# Nanobody mutations at the RsfS interface

The target was the ribosomal silencing factor RsfS from Desulfonatronospira.

Target sequence: MTQSRKKSPSPMEQKLHHLAGALHEKKATDLYALDVTVYCSAFEGLILATAQSERHARSLADHLLEVAHGQNWDYLGMEGYQQAGWILLDFNDILVHIFQEEHRSFYNLEGFWNRGLSIALDLPENDHA

Starting nanobody (VHH), numbered sequentially along the chain: QLQLVESGGGLVQPGGSLRLSCEASGFIAGILISGWYRQAPGKQRELVAFIIGDIITNYADSVKGRFTISRDNAKNTVYLQMNSLRPEDTAIYYCAALVREDRRLRRYWGKGTPVTVSS

Here is the predicted structure of the unmutated complex.
């Protein structure tokens, strides 16, 4: 019986919201968050984000590394930084995927929404000030 | 510590179909993402499709609607069903896996399976 989850997000969910917020602050688009614990034992959460260019993708990755260092979160590695078409960051319990805008049409979001794995992201609109 | 073995490549006519298989063995518990890449003669290797778990898939625009990636966890095998094949799909197809191993990310590649689409 897990009826109290809405009242107090888990440490993983708090970390996930922080990472997604950081991406949003730096203008990543098409932000999605998933709880994948039902399907995967290697990690618990997944964040998907879109960058507008190679330079933007690298800047997002750099920003997340700074955030993780400031929070003392585990950082286990990164793949794809040089080519920047698809960058993956491994924060242990959360994987973050940053795709360049030209690759976002690859994304089959319909299948993932239909499975109800989404974690709601309550992202403010005020970073445009 | 991970081994990937592709099979299913060959010669096929335009409009035909092939199903590629990639069987994983060894340290399979660390696999985070599985995928297919291809490399045509004189070209750089390019992503064709990937799958995370068995639910999140992504495809190159050039193959979308024609190719389907899927995973059979009981067999530790990832498939690429290729329909409506075209001459421009001619390439060596490589299975790939991104693995968390010894607290680092490492990408493993199969040896490749050639696909030729020609009349």
């Amino acid at each position: 019986m897990t009826q109290s989850r809405k009242k107090s997000p888990s440490p993983m969910e708090q970390k996930l919201h922080h990472l997604a917020g950081a991406l949003h602050e730096k203008k990543a688009t098409d932000l999605y968050a998933l709880d994948v614990t039902v399907y995967c034992s290697a990690f618990e959460g997944l964040i998907l984000a879109t960058a507008q260019s190679e330079r933007h993708a690298r800047s997002l990755a750099d920003h997340l590394l700074e955030v993780a260092h400031g929070q003392n979160w585990d950082y286990l590695g990164m793949e794809g930084y040089q080519q920047a078409g698809w960058i993956l960051l491994d924060f242990n319990d959360i994987l973050v995927h940053i795709f360049q805008e030209e690759h976002r049409s690859f994304y089959n979001l319909e299948g993932f929404w239909n499975r109800g794995l989404s974690i709601a992201l309550d992202l403010p609109e005020n970073d445009h000030a | 510590q991970l081994q990937l073995v592709e099979s299913g490549g060959g010669l096929v006519q335009p409009g035909g179909s092939l199903r590629l298989s990639c069987e994983a063995s060894g340290f399979i518990a660390g696999i985070l993402i599985s995928g297919w890449y291809r490399q045509a003669p004189g070209k750089q290797r390019e992503l064709v499709a990937f799958i995370i778990g068995d639910i999140i898939t992504n495809y190159a625009d050039s193959v979308k609607g024609r190719f389907t990636i899927s995973r059979d966890n009981a067999k530790n095998t990832v498939y690429l069903q290729m329909n409506s094949l075209r001459p421009e799909d001619t390439a060596i197809y490589y299975c790939a896996a991104l693995v968390r191993e010894d607290r680092r990310l490492r990408r493993y590649w199969g040896k490749g399976t050639p696909v030729t689409v020609s009349s």

All structures and binding outcomes described here were predicted by a model, not measured.

## Step 1: I55V and R104G

The I55V and R104G pair was worth a look because it left predicted binding about where it was. In CDR2, Ile55 had rested against target Tyr39, Arg115 and Leu117. The shorter valine lost Leu117, while binder Ile56 gained target Phe112, perhaps in compensation. Position 104 in CDR3 only grazed target Leu76, whether arginine or glycine. The starting design remained the current lead.

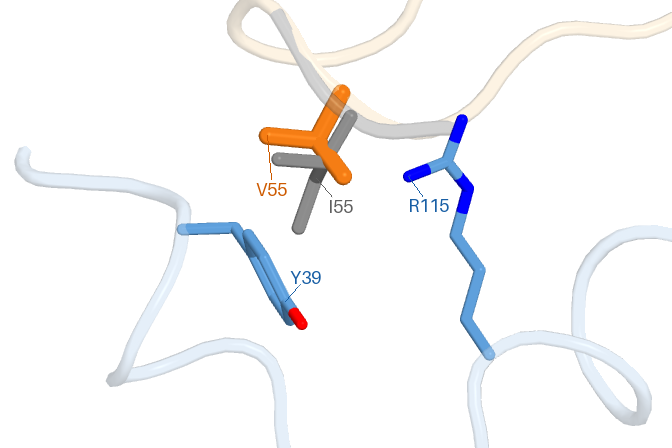
I55V near target Tyr39 and Arg115, with the old binder laid onto the new pose (old side chain gray, new one orange, target residues blue). These views use one predicted model apiece and draw its polar contacts as dashes; the text goes by what most predictions agree on, which may be fewer bonds.

## Step 2: I55F

Per the model, I55F probably did little to affinity. Phenylalanine met the same target residues as isoleucine (Tyr39, Arg115 and Leu117), and binder Ile56 again picked up target Phe112. The site seemed to accept hydrophobic side chains of different sizes without rewarding extra bulk. The mutation was not kept.

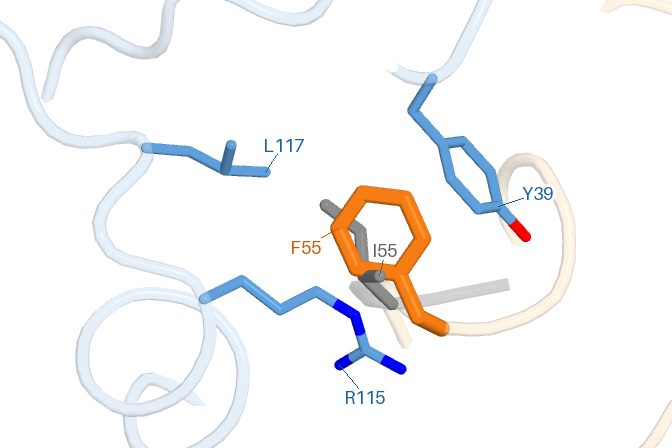
I55F beside target Tyr39, Arg115 and Leu117.

## Step 3: I56V

The I56V variant showed essentially unchanged predicted binding. This CDR2 side chain switched from target Leu34 to Leu46, trading one hydrophobic partner for another. Binder Thr57 gained a backbone hydrogen bond with target Asn108, while binder Arg100 stopped packing against target Asn92. These shifts may have cancelled out, and the current lead stayed.

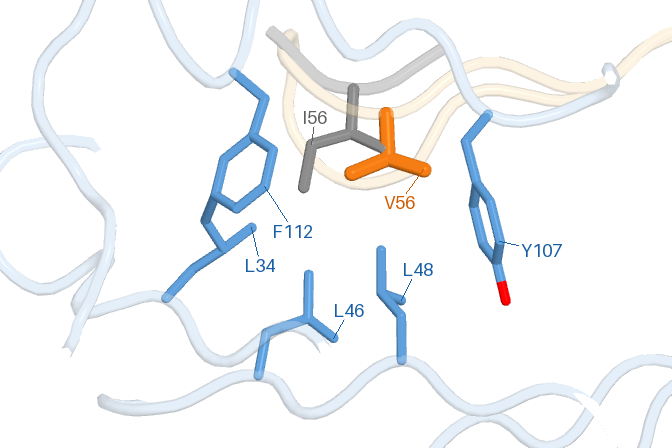
I56V among target Leu34, Leu46, Leu48, Tyr107 and Phe112.

## Step 4: L105V

L105V yielded a binder predicted to grip RsfS less firmly than the current lead. Leu105 in CDR3 had lain against the target strand residues Gly77, Met78 and Asp90. Valine is shorter and branches closer to the backbone, so it may have failed to reach that surface, although the variant could not be placed reliably enough to tell. Leucine was retained.

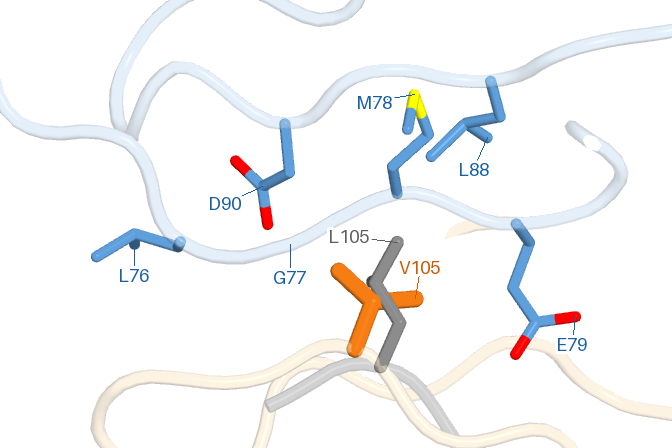
L105V with target Gly77, Met78, Asp90 and their neighbours.

## Step 5: I33V

I33V was of interest because it hardly moved computed binding. Ile33 in CDR1 had touched target Trp86, Leu88 and His97, whereas valine reached only Trp86. A hydrogen bond to target Ser105 also passed from binder Asp61 to Asn58. The extra reach of isoleucine apparently mattered little, but the mutation offered no advantage and was dropped.

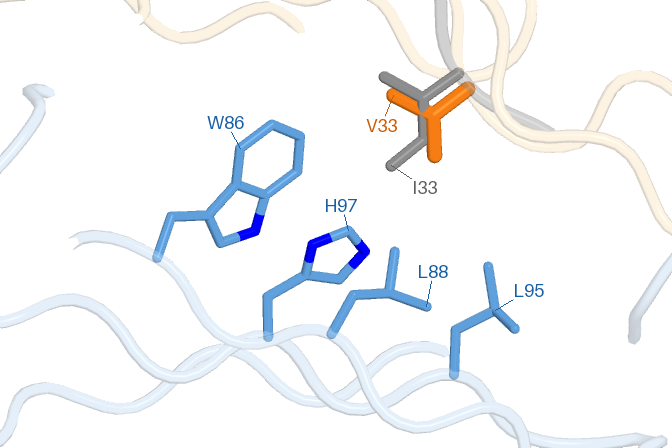
I33V facing target Trp86, Leu88, Leu95 and His97.

## Step 6: A29S

According to the model, A29S probably lowered affinity. Ala29 in CDR1 had only brushed target Ala42, and the serine variant gave no trustworthy bound structure, so the contacts did not explain the loss. An effect of the added hydroxyl on loop shape was one possibility. Alanine stayed.

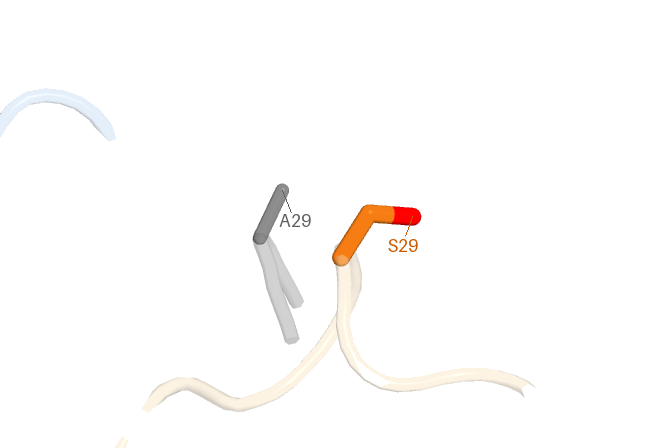
A29S, with no target residue near enough to be drawn.

## Step 7: N58G

The N58G variant showed improved predicted binding. Asn58 in CDR2 had leaned on target Phe106 and Tyr107 and hydrogen-bonded to the Tyr107 backbone. Glycine instead made a backbone-to-backbone hydrogen bond with Phe106, and binder Thr57 made another with target Asn108. Removing the side chain plausibly let the two main chains pair more closely. This variant became the current lead.

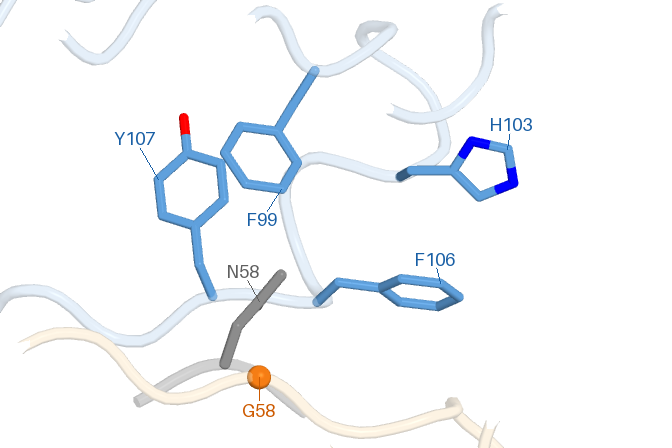
N58G next to target Phe99, His103, Phe106 and Tyr107.

## Step 8: I56Y and R103F

Together, I56Y and R103F gave a binder expected to hold the target less tightly than the current lead. Ile56, which by now sat against target Leu48 and Leu109, became a tyrosine contacting Leu34, Val36, Phe112 and Leu117. In CDR3, Arg103 had formed a salt bridge with target Asp74 and packed against Leu76, but the uncharged phenylalanine merely skimmed Leu76.

Binder Thr57 also lost its backbone bond to target Asn108, and binder Ile52 replaced Leu32 against target Phe43. Either the bulkier ring at 56 or the lost charge at 103 could have been responsible. Neither mutation was carried forward.

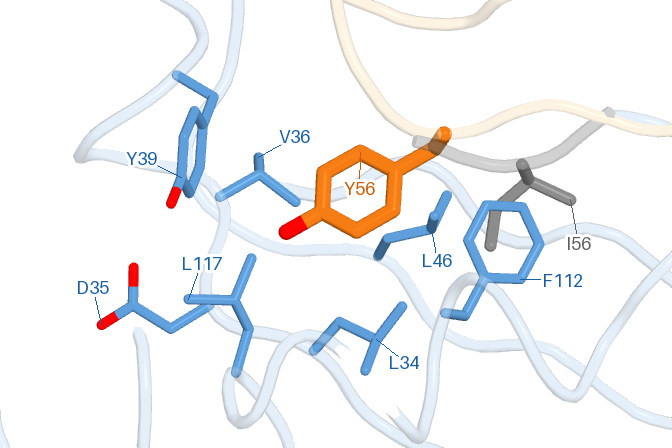
I56Y with target residues including Leu34, Val36, Phe112 and Leu117.

## Step 9: G30N and R107Y

G30N with R107Y merited a look because modelled binding stayed about level. Position 30 in CDR1 had no lasting target contact before or after. In CDR3, Arg107 had formed a salt bridge with target Glu79, and tyrosine packed against that residue instead.

Binder Leu47 gained target Phe106, while several contacts lapsed, including the salt bridge from binder Arg103 to target Asp74. Neither salt bridge therefore appeared essential. The current lead was unchanged.

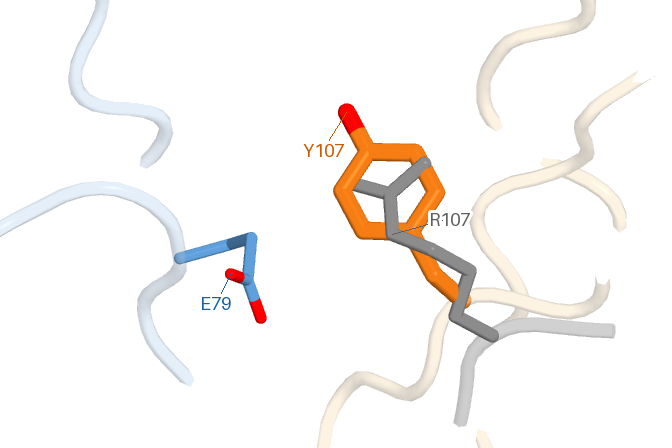
R107Y beside target Glu79.

## Step 10: L32Y and R104F

Per the model, combining L32Y and R104F probably reduced affinity. Leu32 in CDR1 had nestled against target Phe43 and Leu95, whereas binder Arg104 had scarcely met target Leu76. The larger, more polar tyrosine may have fitted the hydrophobic site poorly, but the variant's placement was uncertain and the mutations were not tested separately. Both were discarded.

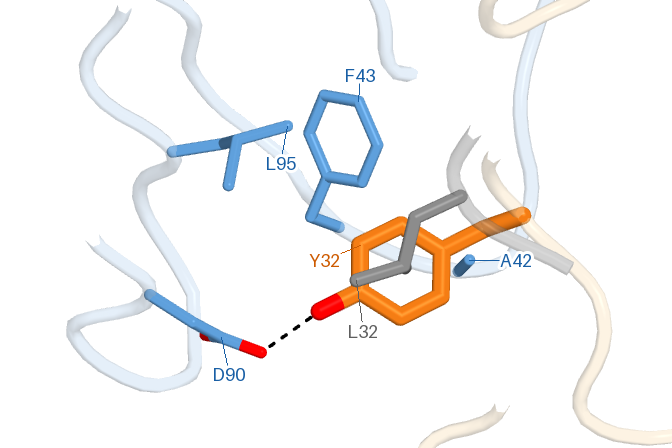
L32Y with target Ala42, Phe43, Asp90 and Leu95.

## Step 11: L105G

The L105G variant showed sharply reduced predicted binding. Glycine removed the side chain that had covered target Gly77, Met78 and Asp90, and no dependable complex emerged. Alongside the milder loss with valine, this suggested that leucine's reach and bulk mattered, though glycine may also have loosened CDR3. The current lead kept Leu105.

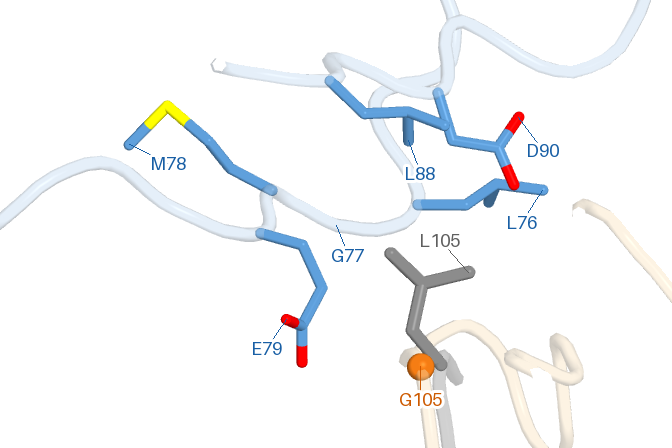
The L105G variant laid onto the earlier design's pose, near target Gly77, Met78 and Asp90.

## Step 12: T57P

T57P produced a binder predicted to grip about as firmly as the current lead. Proline has no backbone amide hydrogen, and this CDR2 position gave up its backbone bond with target Asn108, leaving only glancing contact with Tyr107 and Asn108. Binder Ile56 shifted from target Leu48 to Leu34. That hydrogen bond thus seemed dispensable, but the mutation was not adopted.

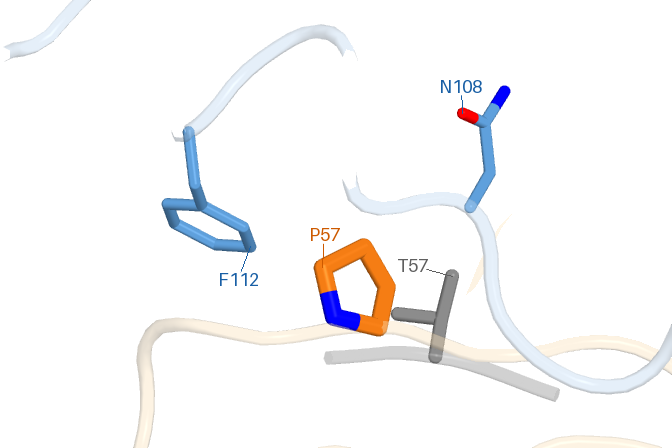
T57P near target Asn108 and Phe112.

## Step 13: I55V and Y59K

The I55V and Y59K pair was worth a look because it improved predicted binding. Ile55 had been contacting target Val36, Tyr39 and Phe112, and valine exchanged Phe112 for Leu117. Further along CDR2, Tyr59 had paired its backbone with that of target Phe106. Lys59 paired with Tyr107 instead and also bonded through its backbone to Asn108, with no salt bridge from its new charge.

Binder Leu47, Phe50 and Ile56 gained packing with target Tyr107, Leu109 and Leu34, respectively. Binder Thr57 lost its bond to target Asn108, and binder Leu98 left target Leu88. A shift in backbone pairing may have seated CDR2 better. I55V had made little difference in step 1, which pointed toward Y59K, but the background differed and neither mutation was isolated. Both entered the current lead alongside N58G.

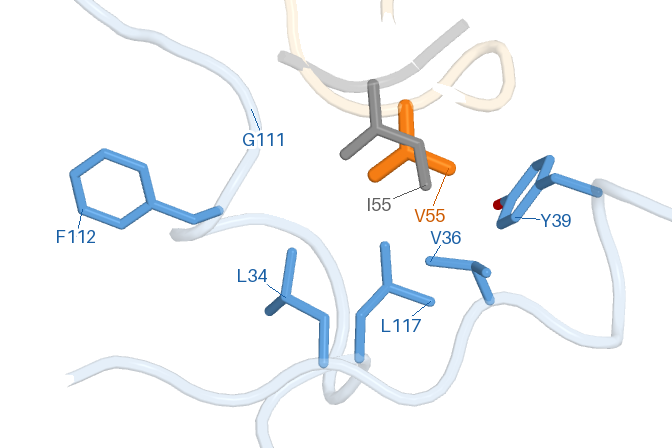
I55V among target Val36, Tyr39, Phe112, Leu117 and nearby residues.

## Step 14: G53A

The model indicated that G53A probably boosted affinity. Gly53 in CDR2 had made only faint contact with target Tyr39, Cys40 and Phe43, whereas alanine packed against Val36, Cys40 and Phe43. Its methyl group likely filled a small hydrophobic gap and may have stiffened the turn, outweighing a lost contact between binder Ile52 and target Trp86. G53A joined the current lead.

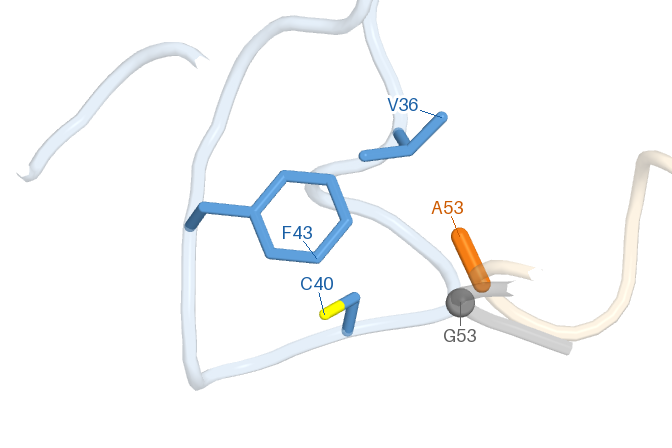
G53A beside target Val36, Cys40 and Phe43.

## Step 15: R100Q

R100Q yielded a binder predicted to grip far less firmly than the current lead. Arg100 in CDR3 had formed a salt bridge with target Asp90, hydrogen-bonded to the backbones of Ala42 and Asn92, and packed against Leu76 and Asn92. Glutamine managed only the Leu76 contact and a hydrogen bond to Asp90.

Shorter and neutral, it apparently could not tie these target segments together, and an added backbone bond from binder Lys59 to target Phe106 did not make up the difference. Arg100 was retained.

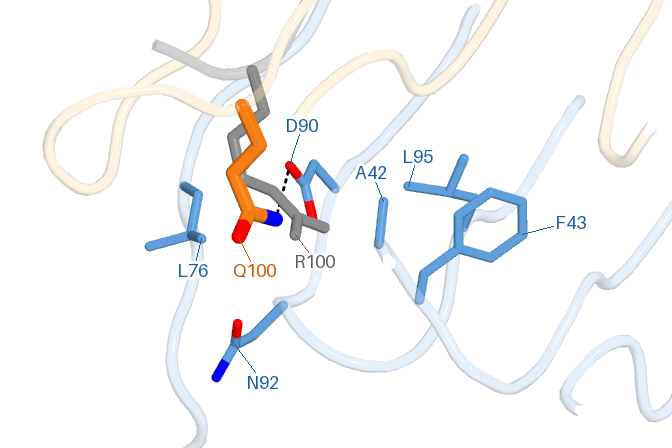
R100Q surrounded by target Ala42, Phe43, Leu76, Asp90, Asn92 and Leu95.

## The resulting design and its interface

The best design carried G53A, I55V, N58G and Y59K. It was predicted to bind far better than the starting nanobody, and its interface was modelled with confidence.

Final sequence: QLQLVESGGGLVQPGGSLRLSCEASGFIAGILISGWYRQAPGKQRELVAFIIADVITGKADSVKGRFTISRDNAKNTVYLQMNSLRPEDTAIYYCAALVREDRRLRRYWGKGTPVTVSS

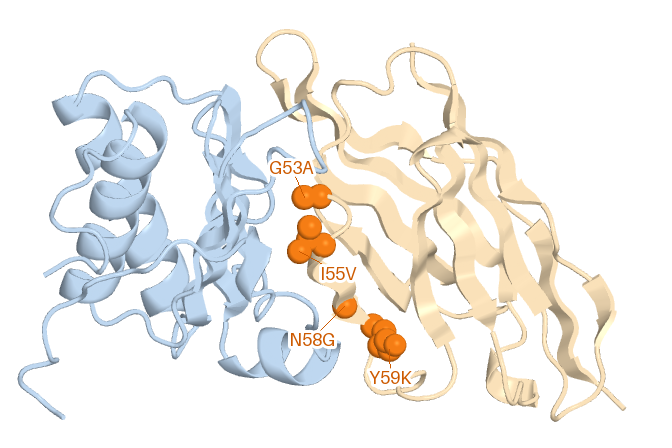
The whole final complex, with the target pale blue, the binder pale orange and side chains that differ from the start as orange spheres.

In CDR3, the predictions favored a long, positive arginine at 100 to engage target Asp90 and the nearby backbone, and a leucine at 105 to cover target Gly77 and Met78. In CDR2, they favored a small alanine at 53 against target Val36, Cys40 and Phe43, glycine at 58, and the Val55 and Lys59 pair, with the main chain bonding along target residues 106 to 110. Hydrophobic binder residues at 32, 33, 47, 50, 52 and 56 covered a target surface that included Phe43, Leu46, Trp86 and Phe99.

Conservative changes at binder positions 33 and 56, other hydrophobic residues at 55 and proline at 57 were tolerated where tried. The predictions argued most strongly against glutamine at 100 and glycine at 105. They also disfavored valine at 105, serine at 29, and the paired aromatic mutations I56Y with R103F and L32Y with R104F.